Scientist: The target is a DUF3841 domain-containing protein from Acinetobacter: MLIKSQKITLWTIQHQDFYKTLIQEKIVYAALRPEIDSEYLTGYEWLRKQMDNKIGKRPFPTCYPIWAWYQWNGIQQAKPDLRYSCHLNKGTPGVRLTIQKEIREVLLSDFILWHSPYCYHYYIAVDELQDERFEQKLKDLNLTESNFEQFPHYLQREIEQSWQHIFDLDYNFPAYTQPYDLKSIQATFWSLSLDEVIKVEKFIAR

The starting minibinder has 71 residues: MSLIEELIEAGENGDFKKFYKTLRELIKELRREGDEDYEELYSLIQDARKKTDSIEIDELFSFLIRYIEKQ

Predicted structure:
Amino acid sequence: MLIKSQKITLWTIQHQDFYKTLIQEKIVYAALRPEIDSEYLTGYEWLRKQMDNKIGKRPFPTCYPIWAWYQWNGIQQAKPDLRYSCHLNKGTPGVRLTIQKEIREVLLSDFILWHSPYCYHYYIAVDELQDERFEQKLKDLNLTESNFEQFPHYLQREIEQSWQHIFDLDYNFPAYTQPYDLKSIQATFWSLSLDEVIKVEKFIAR
Amino acid sequence: MSLIEELIEAGENGDFKKFYKTLRELIKELRREGDEDYEELYSLIQDARKKTDSIEIDELFSFLIRYIEKQ
Repeated sequence: MLIKSQKITLWTIQHQDFYKTLIQEKIVYAALRPEIDSEYLTGYEWLRKQMDNKIGKRPFPTCYPIWAWYQWNGIQQAKPDLRYSCHLNKGTPGVRLTIQKEIREVLLSDFILWHSPYCYHYYIAVDELQDERFEQKLKDLNLTESNFEQFPHYLQREIEQSWQHIFDLDYNFPAYTQPYDLKSIQATFWSLSLDEVIKVEKFIAR
Repeated sequence: MSLIEELIEAGENGDFKKFYKTLRELIKELRREGDEDYEELYSLIQDARKKTDSIEIDELFSFLIRYIEKQ
């Protein structure tokens, strides 16, 4: 083999029980978290389909994404700062795992832009002109406060297609996100193997 | 009611969809206005974060703080 594999470093913050299972089973997968409101399941199904297409099919039907950070707060703070309270519910016995994965196994996305498909509603324009044209289109159809399900199918498809921009890490329309060097970039993948873990740091969530 | 007040209220109510919608509008407003004094905004967000029970909403508040700091 003449081509070297490429690995990327990620940080995943998990409950310590996740790590205990990883030690015992040598590999872990994620299931649907029971706290996810049913209205957001469609956004998760969209993401799972994106992962199937971009990094390979899920190993089994009940498999959900494992989440990690590639850049928590831009390049200068890529590793998530455990002194912040936003990682796990307060008091949770957590672990920050430093991991290396093959880049082909990981789907990177813009953290803030992800919330458009997660809410299954919001158009992602590439510039001010496109943003204004889309808003005018909705206004002309009297749809500005309508539910996504009330949109004509051709608009639903246009909106859904716009969500592909969450995977374009060079996308930086300032109304919606930041340039690459400042982005929060998340990672999703199907499995984590124990031999991919480089460092383990236990903490109690704040 | 201002966008920041709407954002905080949506967060207190656990209304994630409204929270994200309002956050998008606030980011657009902050971008268009440019040279805003962000000190009061920081204070309001940090106070709201202390009251938040939702990790997802707190992650978005944390993002907004980091977004403002980079302006």

Where does it sit?

Colleague: Binder helix 2 lies against target residues including His115, Cys119, Tyr122 and Tyr176, while helix 4 reaches the target's Asn73, Cys86 and Phe111. These structures and the binding effects are all predictions and may be mistaken. Each mutant is compared with the template, the best design so far.

Scientist: What happens with Glu56→Gly and Lys70→Phe in helix 4?

Colleague: Predicted binding is much weaker. Glu56 hydrogen-bonds to target Tyr118, and Lys70 to target Asn73 and the Leu182 backbone. Neither replacement keeps a stable contact, and glycine may also loosen the helix.

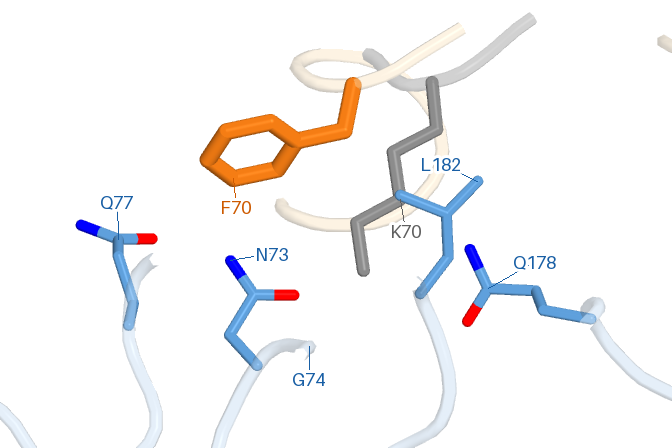
Lys70→Phe near target Asn73 and Leu182, with the old side chain gray, the new one orange and target residues blue. These views use one predicted model apiece and draw its polar contacts as dashes; the text goes by what most predictions agree on, which may be fewer bonds.

Scientist: And Ile55→Ser with Asp58→Ile?

Colleague: That pair is expected to hurt. Ile55 rests against target Cys86, His87 and Leu88, whereas the smaller serine only grazes Cys86. Ile58 still meets Cys86 but cannot make aspartate's hydrogen bond to target Ser85.

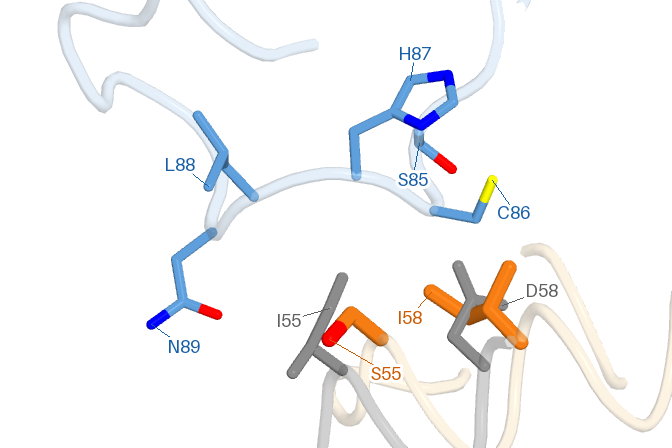
Ile55→Ser and Asp58→Ile beside target Ser85, Cys86, His87 and Leu88.

Scientist: What about Glu56→Gln and Leu60→Tyr?

Colleague: The modelled interface deteriorates sharply. The binder shifts, and position 56 trades target Tyr118 for Trp69, Phe111 and the Trp72 backbone. Position 60 leaves target Phe111 and His115 for Ile112, perhaps because tyrosine is too bulky for leucine's place.

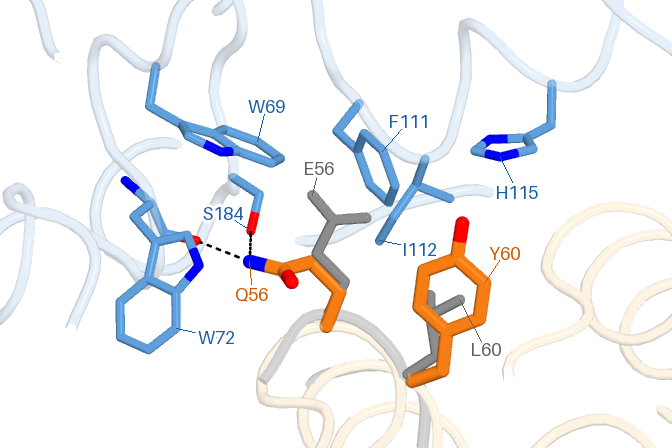
Glu56→Gln and Leu60→Tyr near target Trp69, Phe111 and Ile112, with the old binder overlaid on the new pose.

Scientist: In helix 2, how do Lys28→Ala and Arg31→Met fare?

Colleague: Predicted binding is greatly reduced. Lys28 forms salt bridges with target Asp131 and Glu135, and Arg31 touches target Pro174. The binder moves, and neither replacement holds a contact. Removing positive charge beside an acidic patch is a plausible cause.

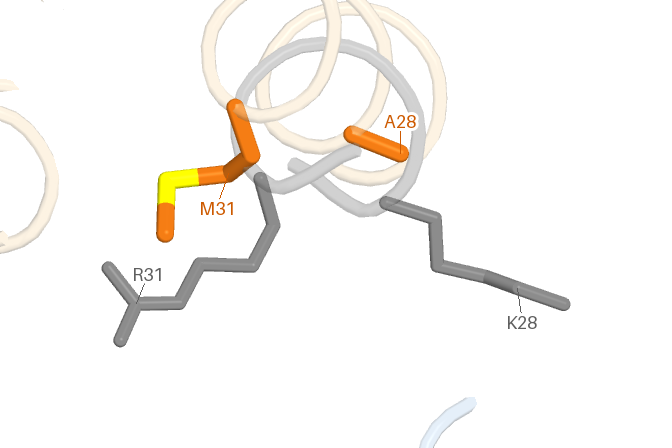
Lys28→Ala and Arg31→Met, with the old binder overlaid on the new pose.

Scientist: Phe63→Leu together with Lys70→Asn?

Colleague: These are expected to hurt badly. Phe63 spans target Phe111 and Ile112, but leucine keeps only Ile112. Asparagine, probably too short, loses lysine's hydrogen bonds to target Asn73 and Leu182.

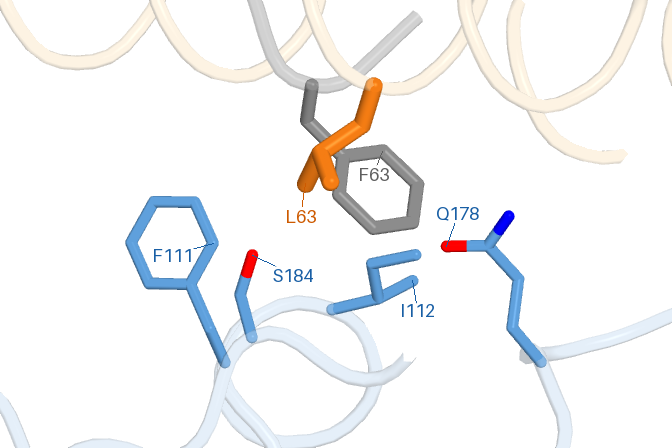
Phe63→Leu beside target Phe111 and Ile112.

Scientist: What do Ile55→Leu and Glu59→Met do?

Colleague: Predicted binding is stronger, and this mutant becomes the template. In a shifted pose, position 55 keeps target Cys86 and exchanges His87 and Leu88 for Trp69 and Tyr84. Met59 adds target Trp69 and Trp72 to glutamate's Phe111 contact, and binder Asp58 gains a hydrogen bond to target Tyr84. Nonpolar side chains likely suit these aromatic rings, though neither edit can be credited alone.

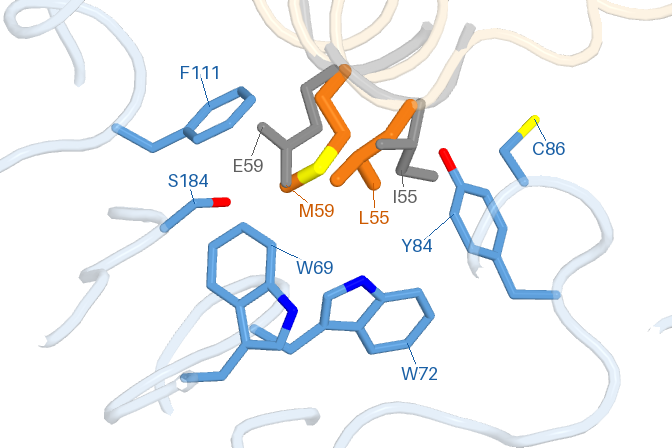
Ile55→Leu and Glu59→Met among target Trp69, Trp72, Tyr84 and Phe111, with the old binder overlaid on the new pose.

Scientist: How about Arg24→Tyr and Phe63→Tyr?

Colleague: Predicted binding is reduced. Position 24 keeps target Tyr176, loses Tyr122 and gains a hydrogen bond to Asp131. Position 63 loses target Tyr176 but hydrogen-bonds to the Pro174 and Ala175 backbones. The contacts do not clearly explain the decline; new hydrogen bonds need not repay the cost of burying polar groups.

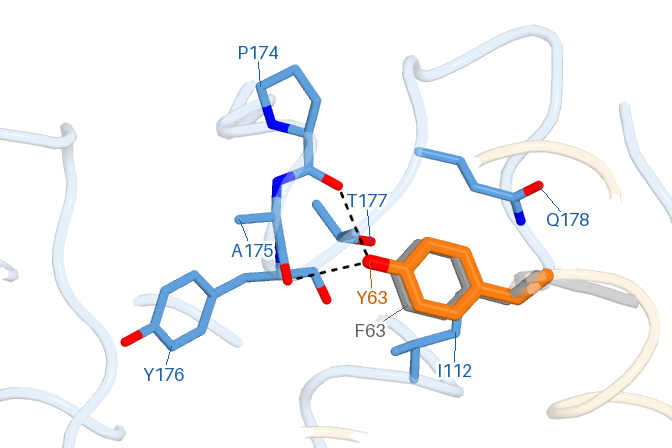
Phe63→Tyr near target Ile112, Pro174, Ala175 and Tyr176.

Scientist: And Ile27→Ala with Arg66→Lys?

Colleague: The modelled interface deteriorates markedly. Alanine scarcely reaches target Ala175, where Ile27 rests. Arg66 hydrogen-bonds to target Asn73, Gln178 and the Leu182 backbone, while lysine retains only Asn73. Arginine's branched tip may bridge partners that an equally charged lysine cannot.

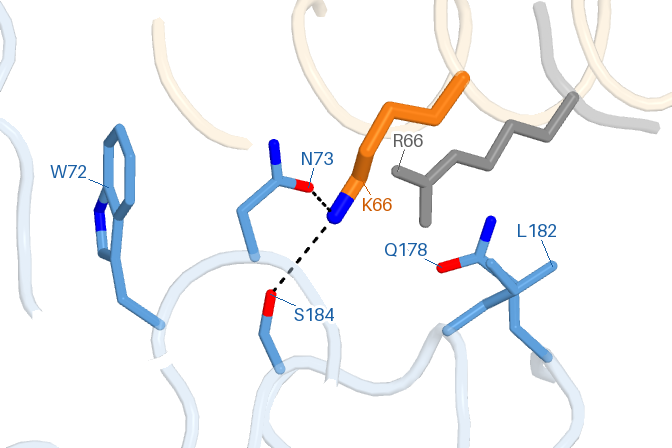
Arg66→Lys beside target Asn73, Gln178 and Leu182.

Scientist: What follows from Lys21→Met and Phe63→Val?

Colleague: Far weaker predicted binding. Position 21 keeps target Tyr120 but loses Ser146, and valine stays against target Tyr176, Thr177 and Gln178 without reaching Ile112. The pose also changes, bringing binder Glu25 near target Glu145, where like charges may repel.

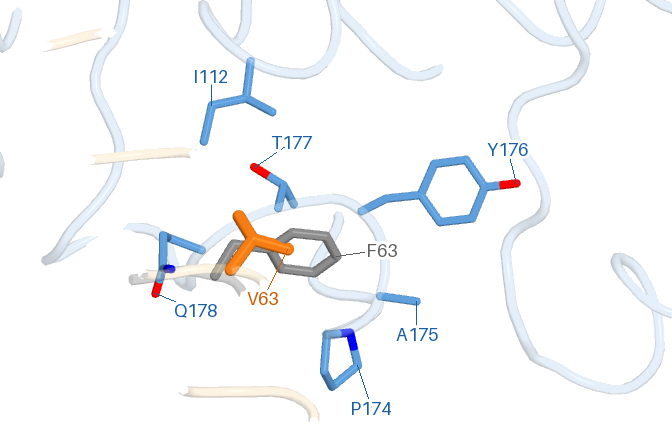
Phe63→Val near target Ile112, Tyr176 and Gln178, with the old binder overlaid on the new pose.

Scientist: Tyr20→His and Tyr67→Met?

Colleague: They are expected to hurt considerably. Tyr20 lies against target His115, Ser116 and Tyr120, hydrogen-bonding to Ser116; histidine meets only target His115 and Cys119. Met67 gives up tyrosine's contacts with target Pro174 and Ala175. The binder shifts, and its Arg31 loses salt bridges to target Glu128 and Asp131.

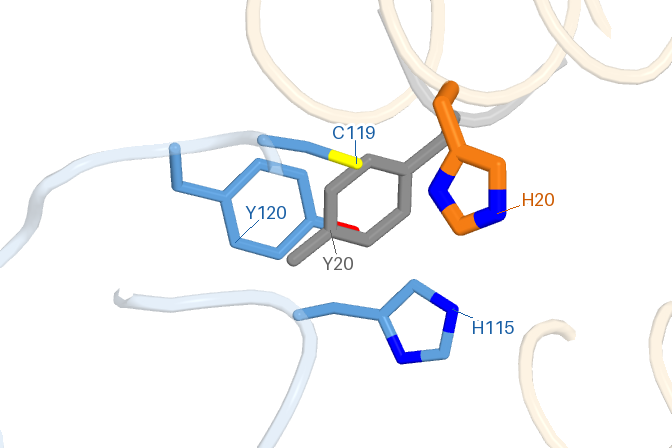
Tyr20→His near target His115, Cys119 and Tyr120, with the old binder overlaid on the new pose.

Scientist: How do Lys17→Val and Leu55→Asp compare?

Colleague: Predicted binding is weaker. Valine adds target Glu39 and Tyr40 to lysine's Cys119 contact. Asp55 hydrogen-bonds to target Trp72 but loses leucine's contacts with Trp69 and Tyr84, suggesting that a charge suits this aromatic patch poorly.

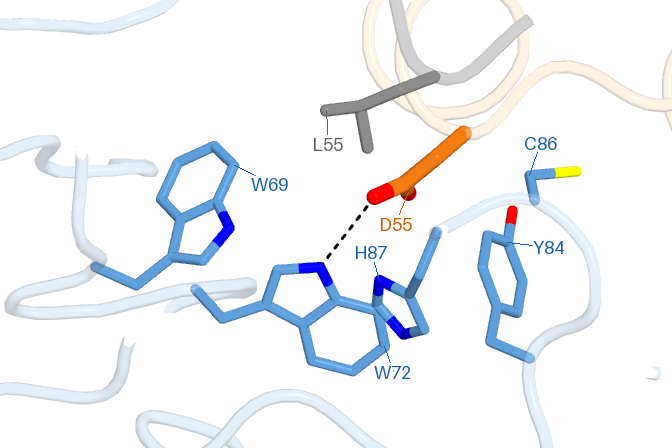
Leu55→Asp among target Trp69, Trp72, Tyr84 and Cys86.

Scientist: What about Phe16→Leu in helix 2 and Asp53→His in a loop?

Colleague: The modelled interface improves, so both edits join the template. Position 16 keeps target Cys119 and swaps Tyr40 for His115 and Tyr118, while the backbone of binder Lys17 gains a hydrogen bond to Tyr40. Position 53 only brushes target Cys86 either way. Leucine may fit more neatly, but its effect is not isolated.

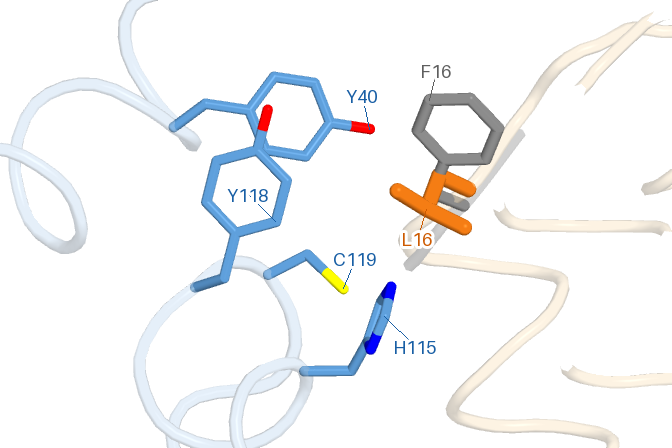
Phe16→Leu among target Tyr40, His115, Tyr118 and Cys119.

Scientist: And Arg24→Lys with Ile27→Glu?

Colleague: Predicted binding is severely reduced. In the template, Arg24 touches target Tyr122 and hydrogen-bonds to Tyr176 and the Tyr123 backbone, while Ile27 meets target Ala175. The mutant cannot be placed reliably, so its contacts are unknown. Lost hydrogen bonds or an ill-placed negative charge are only possibilities.

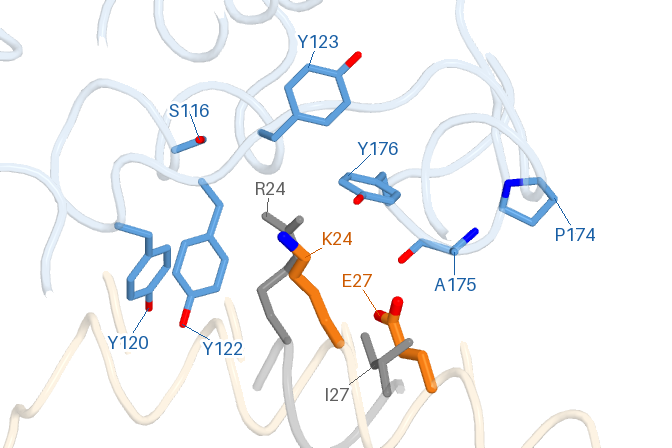
Arg24→Lys and Ile27→Glu with target Tyr122, Tyr123, Ala175 and Tyr176.

Scientist: What happens with Leu16→Trp and Leu55→Arg?

Colleague: The modelled interface deteriorates greatly. Position 16 leaves target His115, Tyr118 and Cys119 for Tyr40. Position 55 trades target Trp69 and Tyr84 for His87, and binder Asp58 loses Tyr84 too. Both replacements may be too large to settle where the leucines do.

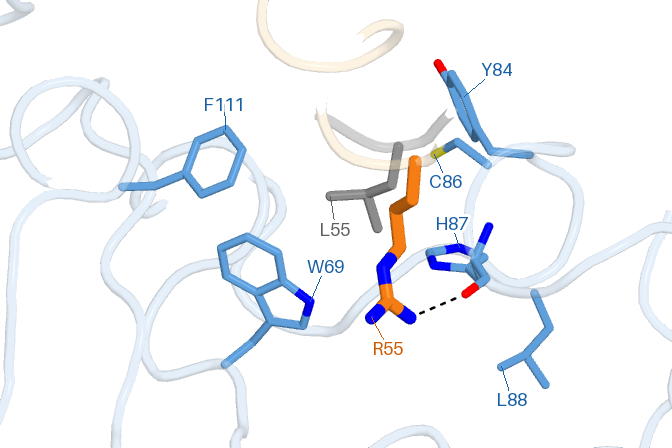
Leu55→Arg near target Trp69, Tyr84, Cys86 and His87.

Scientist: Glu56→His with Asp58→Lys?

Colleague: Predicted binding is essentially unchanged, and the template stays. His56 keeps target Phe111, adding Tyr118 and a hydrogen bond to His115. Position 58 moves its hydrogen bond from target Tyr84 to Ser85. Losses elsewhere, including binder Leu55's contact with target Trp69, may offset the gains.

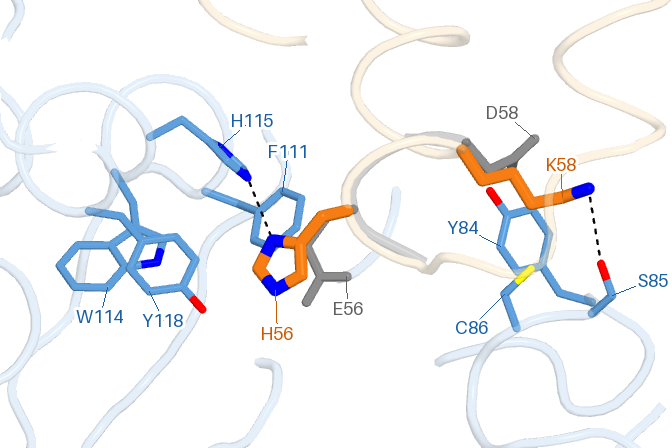
Glu56→His and Asp58→Lys near target Tyr84, Ser85, Phe111 and His115.

Scientist: Which design is best overall?

Colleague: The one carrying Phe16→Leu, Asp53→His, Ile55→Leu and Glu59→Met, with a confidently modelled interface and stronger predicted binding than the start: MSLIEELIEAGENGDLKKFYKTLRELIKELRREGDEDYEELYSLIQDARKKTHSLEIDMLFSFLIRYIEKQ

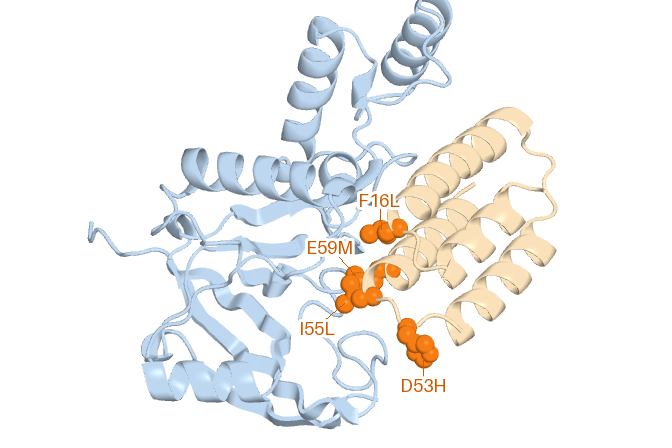
The final complex, with the target pale blue, the binder pale orange and side chains that differ from the start as orange spheres.

Scientist: So what does this target want from a binder?

Colleague: On binder helix 4, the predictions favor nonpolar Leu55 and Met59 against the target's Trp69, Tyr84 and Phe111, with Leu60 by target Ile112 and His115. They favor aromatic Phe63 and Tyr67 along the target's loop from Pro174 to Gln178, and Arg66 bridging target Asn73 and Leu182.

On helix 2, they favor a medium-sized Leu16 by target Cys119, Tyr20 hydrogen-bonded to target Ser116, Arg24 among the target's tyrosines and nonpolar Ile27 on target Ala175. Positive Lys28 and Arg31 face the target's Glu128, Asp131 and Glu135.

Binder positions 56 and 58 tolerate histidine and lysine together. The predictions disfavor polar or charged residues at 55, smaller side chains at 63, tryptophan at 16, lysine for Arg24 or Arg66, and removing the charges at 28 and 31. Because every mutant pairs its edits, each single-position preference remains an inference.